The binder covers a surface of a bacterial polymerase nucleotidyl transferase domain-containing protein where a lysine- and arginine-rich helix runs beside an exposed strand, flanked by an acidic loop and a hydrophobic patch. It is a helical minibinder of 74 residues. All structures and outcomes here are computed, not measured, so real binding may differ.

Target sequence: MKLLEKSNSDRAEKLILNEIKKVVEELVPDSRIVLFGSRARGEATSESDWDILILTDNVTPEFKKKIRAALYEIELEEGIIINSLILTINEWEQGRFYDHPIHERVESEGVVIR

Starting binder: MKEEKIKELKEIIERYKENGKLDKDEVLELAEFFGSNLFLIYNLIEDFGEAGDDKELARILIYKLEKKLEKAER

Co-folded model of the target and the binder:
């Protein structure tokens, strides 16, 4: 993975990612946020989804709903689609997703937002 | 085939607006056709099932489907 400050993302994309960062930080201050998918690979069009991984140690259905609702406000405001995968660190690094194909993709192409 | 998939997407959205019901397999099939990351859509639908028929999560999913329809009709 690489840091957002060192990525080749354009200025408009960095502004959207900073909005996502702020919204998620307010809800989950200790979270790790990673952009992946076509936007992280530099293969995106203006119509491509925004694929993000959110790692946090509190993952109840009610908490996921709060995170998704906050991201939805950005989706409405910007006219974009944000897809989020919300997991605990244990699920990602040692659990059911460790051997999942998406794990290798995110580790390889991911851009760390925070 | 694109016109048929657009019609199917419209029908899913209309059905949800009338009855509050979404069919997981239909949504996943259309997400694949319209280029959404299937795993992420499946994960959202999984959260929807965990919360039951939560209206807020369904609205979020419907928004994504409506955006895909809007782009497809352009």
């Amino acid at each position: 993975m690489k840091l957002l400050e060192k990525s080749n993302s354009d200025r408009a994309e960095k502004l959207i990612l900073n909005e996502i960062k702020k919204v998620v930080e307010e809800l989950v201050p200790d979270s790790r946020i990673v952009l992946f998918g076509s936007r992280a690979r530099g293969e995106a069009t203006s119509e491509s989804d925004w694929d993000i991984l959110i790692l946090t140690d509190n993952v109840t259905p009610e908490f996921k709903k709060k995170i998704r609702a906050a991201l939805y406000e950005i989706e409405l405001e910007e006219g974009i689609i944000i897809n989020s995968l919300i997991l605990t660190i244990n699920e990602w690094e040692q659990g059911r997703f460790y051997d999942h194909p998406i794990h290798e993709r995110v580790e390889s192409e991911g851009v760390v937002i925070r | 085939m694109k016109e048929e998939k657009i019609k199917e997407l419209k029908e899913i959205i209309e059905r949800y607006k009338e009855n509050g019901k979404l069919d997981k397999d239909e949504v996943l099939e259309l997400a694949e056709f319209f280029g959404s990351n299937l795993f992420l859509i499946y994960n959202l639908i999984e959260d929807f099932g965990e919360a039951g028929d939560d209206k807020e999560l369904a609205r979020i999913l419907i928004y994504k489907l409506e955006k895909k329809l809007e782009k497809a009709e352009r």

Each step is compared with the parent sequence, the best design so far. Replacements are always in the binder, and the partners they touch are in the target.

What does N43D do, given that the asparagine hydrogen-bonds to target R68 and rests against L85?

Prediction: The variant scores level with the parent sequence, which stays. Aspartate keeps L85 and forms a salt bridge with R68, perhaps gaining only what desolvating its charge costs.

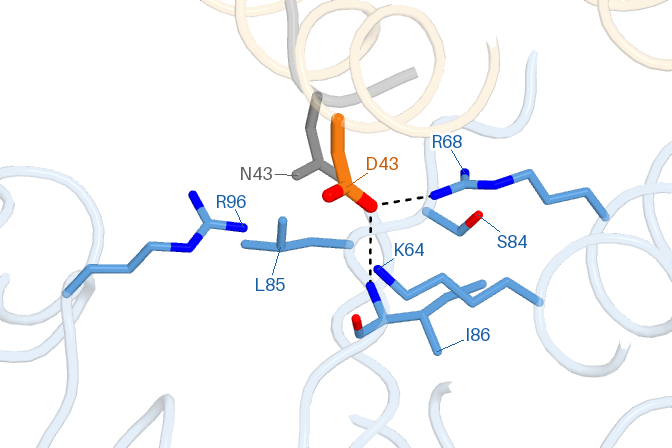
N43D near target R68 and L85, with the old side chain gray, the new one orange and target residues blue. Each close-up shows one of several predicted models, with close polar atoms joined by dashes; the text goes by what most predictions agree on, which may be fewer bonds.

What about F39Q, I41V, E50M and K68A? Binder F39 nestles among target L85, F97, H100 and I102, binder K68 meets D49 and I81, and the others only graze the surface.

Prediction: Predicted binding is far weaker, with no reliable placement of the binder. Losing an aromatic anchor and a salt bridge could explain it, though the effects cannot be separated.

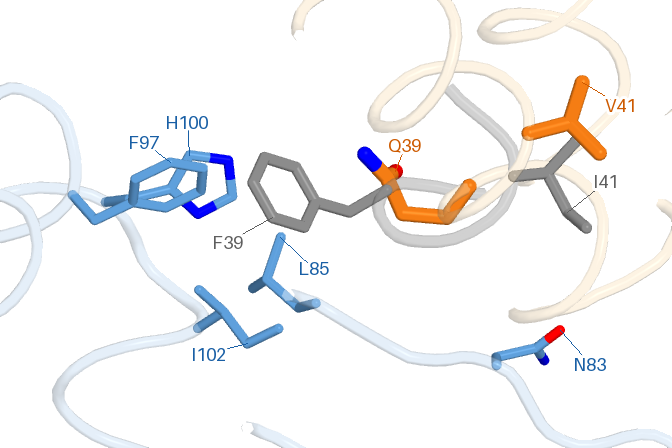
F39Q and I41V beside target N83, L85, F97, H100 and I102.

Binder R59 lies against target Y72. How does R59Y fare?

Prediction: It scores below the parent sequence. The tyrosine hardly reaches Y72, suggesting that a flexible chain fits here better than a rigid ring.

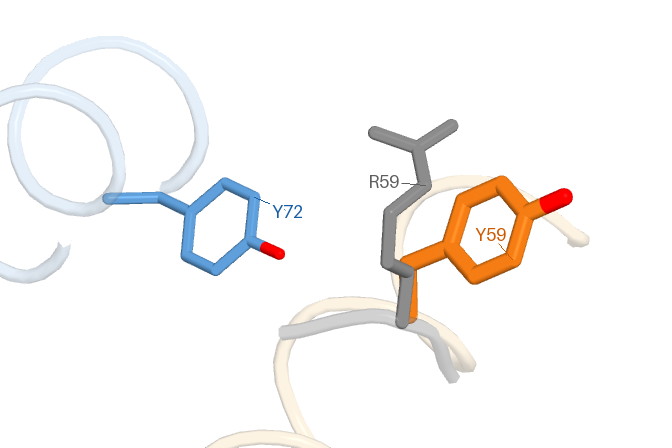
R59Y beside target Y72.

What follows from N43H, L57K, Y63R and K68V? Binder N43 and K68 make the contacts described above, L57 touches target K65 and R68, and Y63 lies among Y72, E75, L76 and I80, bonding to backbone there.

Prediction: Predicted affinity is much lower, and no dependable pose emerges. New positive charges near the target's basic helix may contribute.

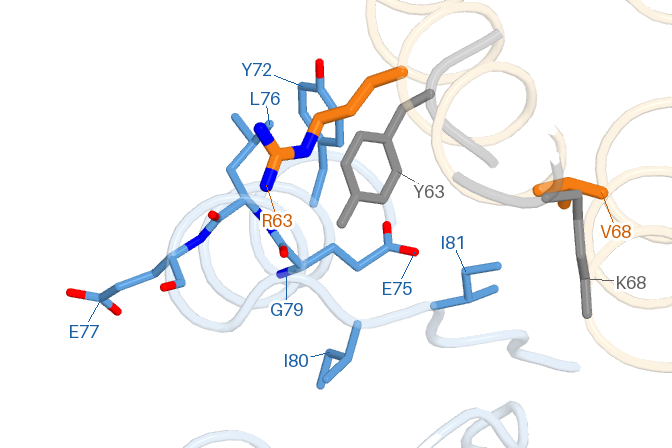
Y63R and K68V, overlaid on the earlier pose, near target Y72, E75, L76 and I81.

Binder L40, early in the third helix, touches target F36, D51, N83 and L85. What happens with L40P?

Prediction: Predicted binding is far stronger, and this becomes the parent sequence. Proline sits on the target strand at N83, S84 and L85, and binder N43 gains a hydrogen bond to the I86 backbone, although binder F39 loses L85 and F97. Proline is often tolerated near a helix's start, and its compact ring may let this helix approach the strand.

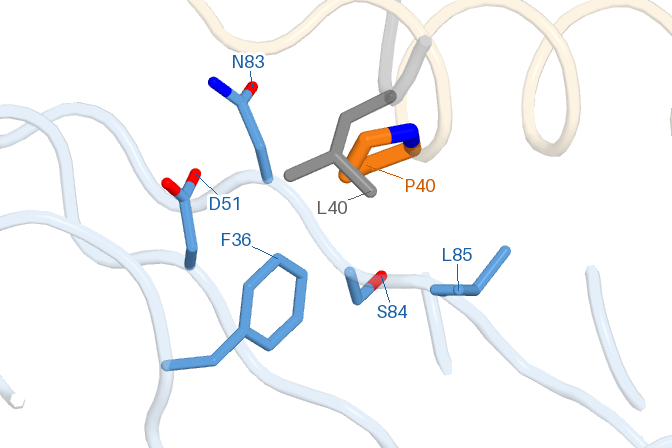
L40P with target F36, D51, N83, S84 and L85.

How do F39L, I41P, R59E and K67N combine? Binder F39 now touches target H100 and I102, I41 grazes N83, R59 meets Y72, and K67 covers G79 and I81.

Prediction: Together they score far below the parent sequence. Positions 39 and 41 hold no lasting contact, E59 keeps Y72, and N67 keeps only I81. The missing ring, or consecutive prolines straining the helix, may be responsible.

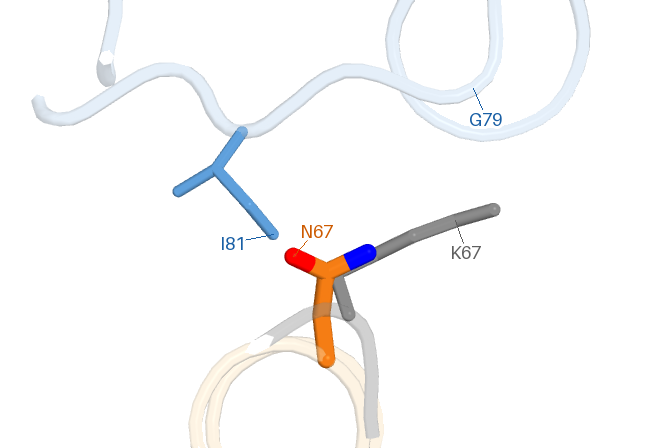
K67N beside target G79 and I81.

And N37S, P40A, E46K and D47S? Binder N37 skims the surface around target F36, P40 sits on the strand, E46 pairs with R96, and D47 with target K64 and R68.

Prediction: Predicted affinity is far lower. Positions 37, 40 and 47 disengage, while K46 faces the like charge of target R96. Removing acids opposite a basic surface probably compounds the lost packing.

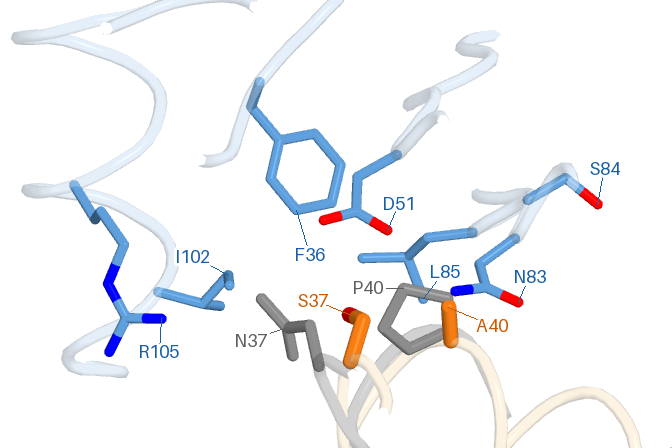
P40A and N37S near target F36, D51, N83, S84 and L85.

Binder I60 leans on target Y72. What does I60Q bring?

Prediction: Predicted binding is weaker. Glutamine touches both R68 and Y72, while binder S36 loses a hydrogen bond to target D49. The local contacts do not explain the decline.

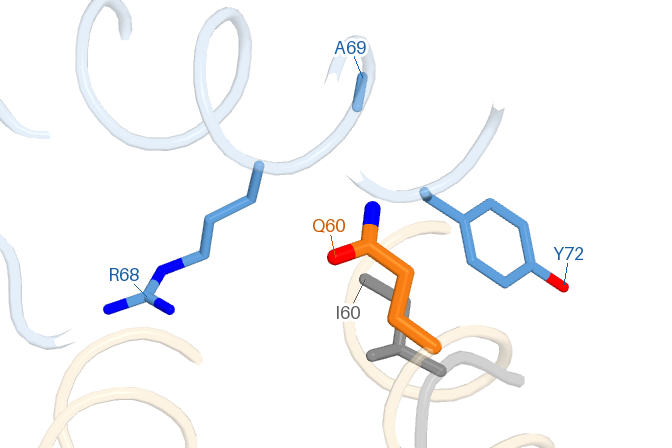
I60Q beside target R68, A69 and Y72.

What if I60Q comes with F34M, A51L and K71R? Binder F34 and A51 have no stable partners, while K71 touches target E47 and bonds to its backbone.

Prediction: This set scores above the parent sequence, and all four replacements carry forward. L51 reaches target P61, E62 and K65, R71 adds a salt bridge to D49, M34 brushes D49 and N83, and Q60 again meets R68 and Y72. Since I60Q alone was unfavorable, the benefit presumably involves the others, but none is isolated.

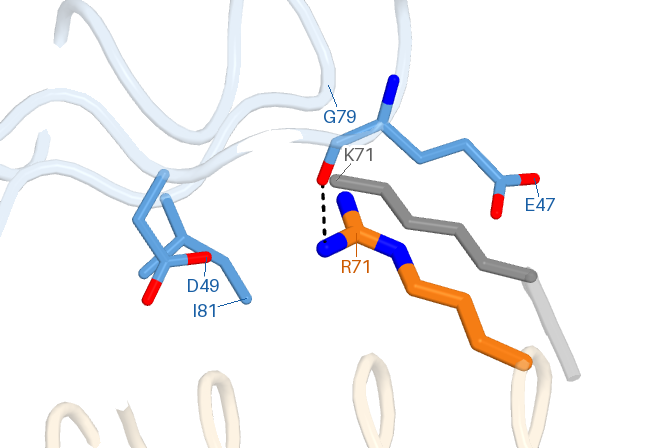
K71R near target E47 and D49.

Where do G35T, P40S, D54Y and K67N lead? Binder G35 lightly touches target D49 and N83, P40 holds the strand, D54 pairs with K65, and K67 covers G79 and I81.

Prediction: Predicted binding is much weaker. T35 and Y54 find no steady partner, S40 retains only N83, and N67 keeps I81 while bonding to the G79 backbone. Reduced strand packing and the broken salt bridge are plausible causes.

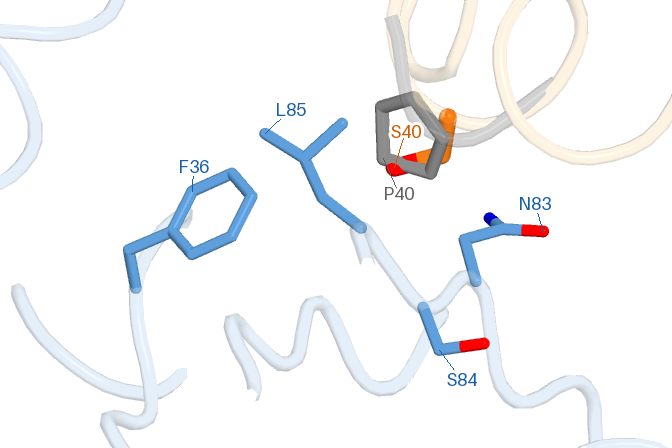
P40S with target F36, N83, S84 and L85.

Binder N43 touches target L85 and hydrogen-bonds to R68 and the I86 backbone. What comes of N43L?

Prediction: Predicted affinity is lower. Leucine contacts L85 and F97, but that apparently cannot repay the lost hydrogen bonds. This fits the earlier tolerance of polar aspartate.

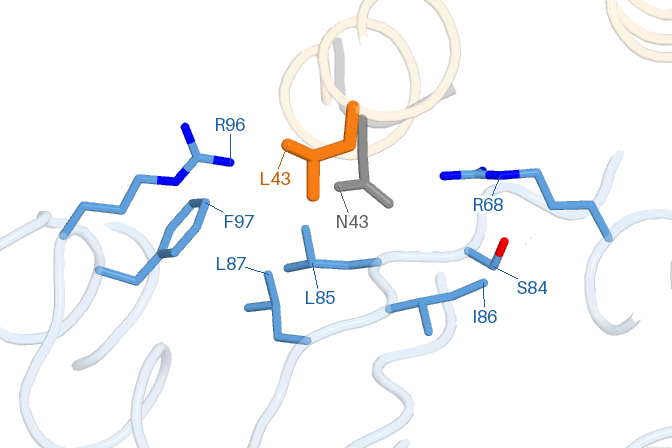
N43L among target R68, L85, I86 and F97.

What does G35K do to a loop glycine that only brushes target D49 and N83?

Prediction: It scores far below the parent sequence. Lysine finds no lasting partner, and binder N37 and P40 lose target F36 and S84, respectively. The loop may need glycine's small size or unusual backbone freedom.

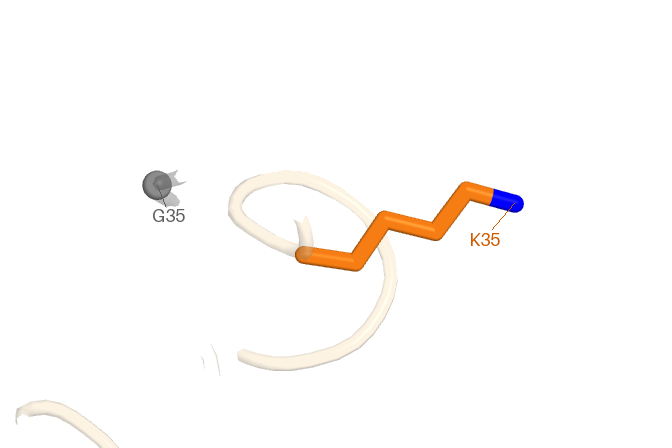
G35K, with the earlier binder overlaid on the new pose and no target residue near enough to draw.

How about N43V, E50Q, L51A and R74E? Besides the bonds of binder N43, these involve E50 against target P61, L51 against P61, E62 and K65, and R74 paired with E47.

Prediction: Predicted binding is far weaker. V43 touches L85 and F97 without hydrogen bonds, Q50 keeps P61, A51 scarcely reaches the helix, and E74 leaves E47. Several losses probably add up.

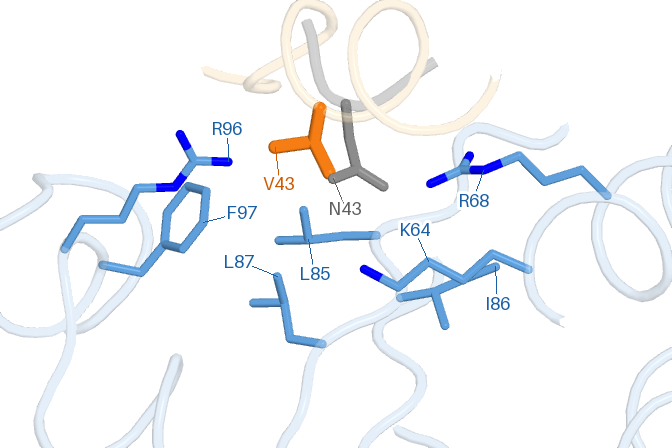
N43V among target R68, L85, I86 and F97.

What does R59E do alone, where arginine rests on target Y72?

Prediction: Predicted affinity is essentially unchanged, and the parent sequence stays. Glutamate keeps that contact and adds a hydrogen bond to Y72, so either charge seems acceptable on a flexible chain.

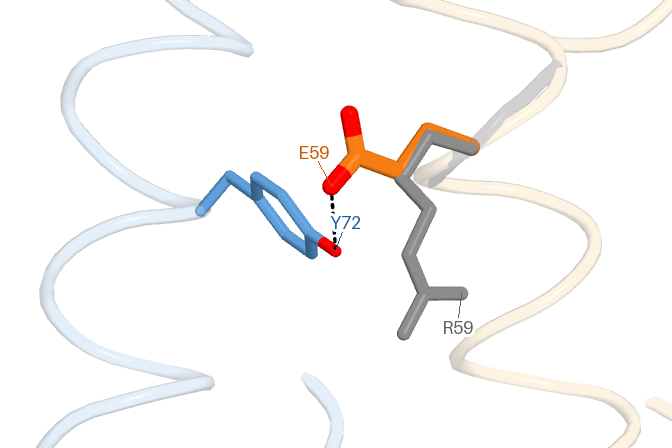
R59E beside target Y72.

Binder R71 bonds to the backbone of target E47 and pairs with D49. What is the effect of R71L?

Prediction: It scores about the same and is not adopted. Leucine still lies against E47 without either polar link, suggesting that those links add little.

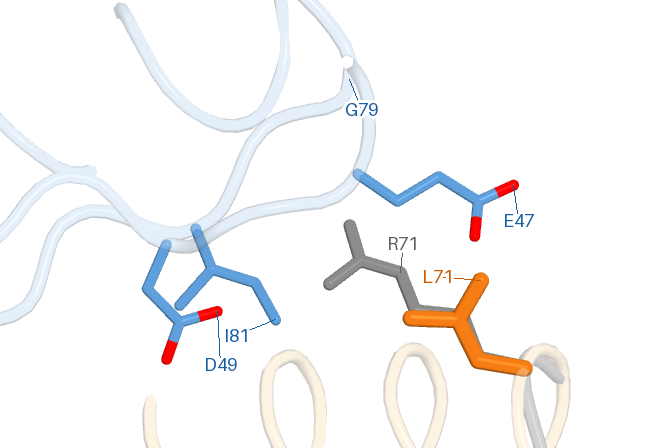
R71L near target E47 and D49.

What results from I41A, L44R, D54K and L57V? Binder I41 touches target N83, L44 touches R68, D54 pairs with K65, and L57 skims K65 and R68.

Prediction: Predicted affinity is much lower, and the binder shifts. A41 now meets target I102, R44 lands near the like-charged R96, and K54 and V57 lack steady partners. Repulsion from the basic surface may drive the movement.

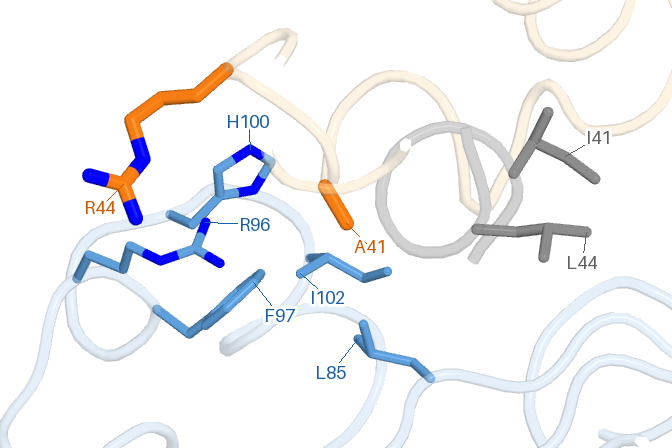
L44R and I41A near target R96 and I102, with the earlier binder overlaid on the new pose.

What of E50K, Q60E, Y63F and K68R? Binder E50 touches target P61, Q60 touches R68 and Y72, Y63 bonds to the E75 and I80 backbone, and K68 meets D49 and I81.

Prediction: The variant scores far below the parent sequence. Positions 50 and 68 keep their partners, E60 loses target R68, and F63 stays against the helix but loses I80 and the backbone bonds. The missing hydroxyl is a reasonable suspect, though the charge changes may also matter.

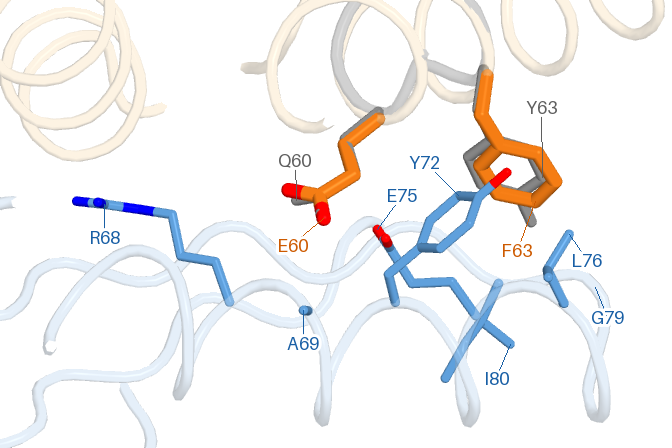
Y63F and Q60E near target R68, Y72, E75, L76 and I80.

Binder D54, in a loop, forms a salt bridge with target K65. How does D54A compare?

Prediction: Predicted binding is far weaker. Alanine makes no stable contact, binder F39 and P40 both lose target L85, and F39 also loses F97. The aspartate may therefore help seat the wider interface.

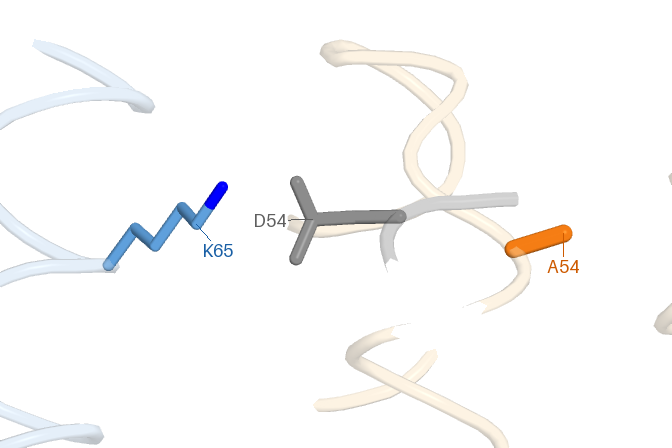
D54A beside target K65.

The best design overall carries F34M, L40P, A51L, I60Q and K71R. Its interface is confidently modelled, and its predicted affinity is far higher than the starting binder's.

Final binder: MKEEKIKELKEIIERYKENGKLDKDEVLELAEFMGSNLFPIYNLIEDFGELGDDKELARQLIYKLEKKLERAER

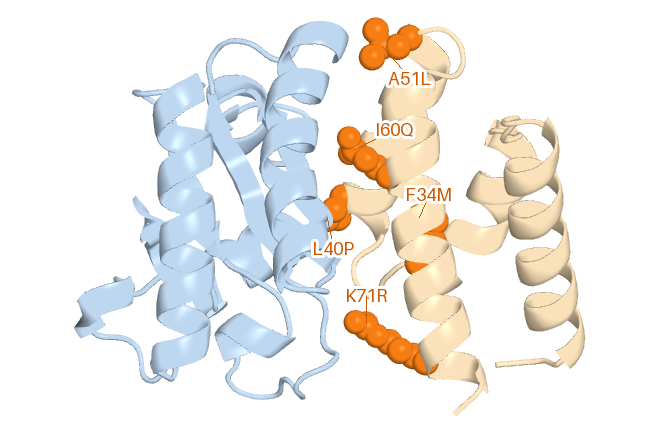
The final complex, with the target pale blue, the binder pale orange and side chains that differ from the start as orange spheres.

What, then, does this target want? The predictions favor a compact proline at binder position 40 against the strand, glycine at 35, a hydrogen-bonding side chain at 43, and aspartate at 54 facing target K65. Single replacements support each choice. Contacts and grouped replacements suggest, less firmly, phenylalanine at 39 in the hydrophobic patch, an acid at 47 facing target K64 and R68, leucine at 51, and tyrosine at 63 with its hydroxyl reaching the target backbone.

Binder position 71 accepts arginine or leucine, and 59 accepts either charge. The predictions argue against tyrosine at 59, glutamine introduced alone at 60, a purely hydrophobic residue at 43 and, more tentatively, added positive charge opposite the target's lysines and arginines.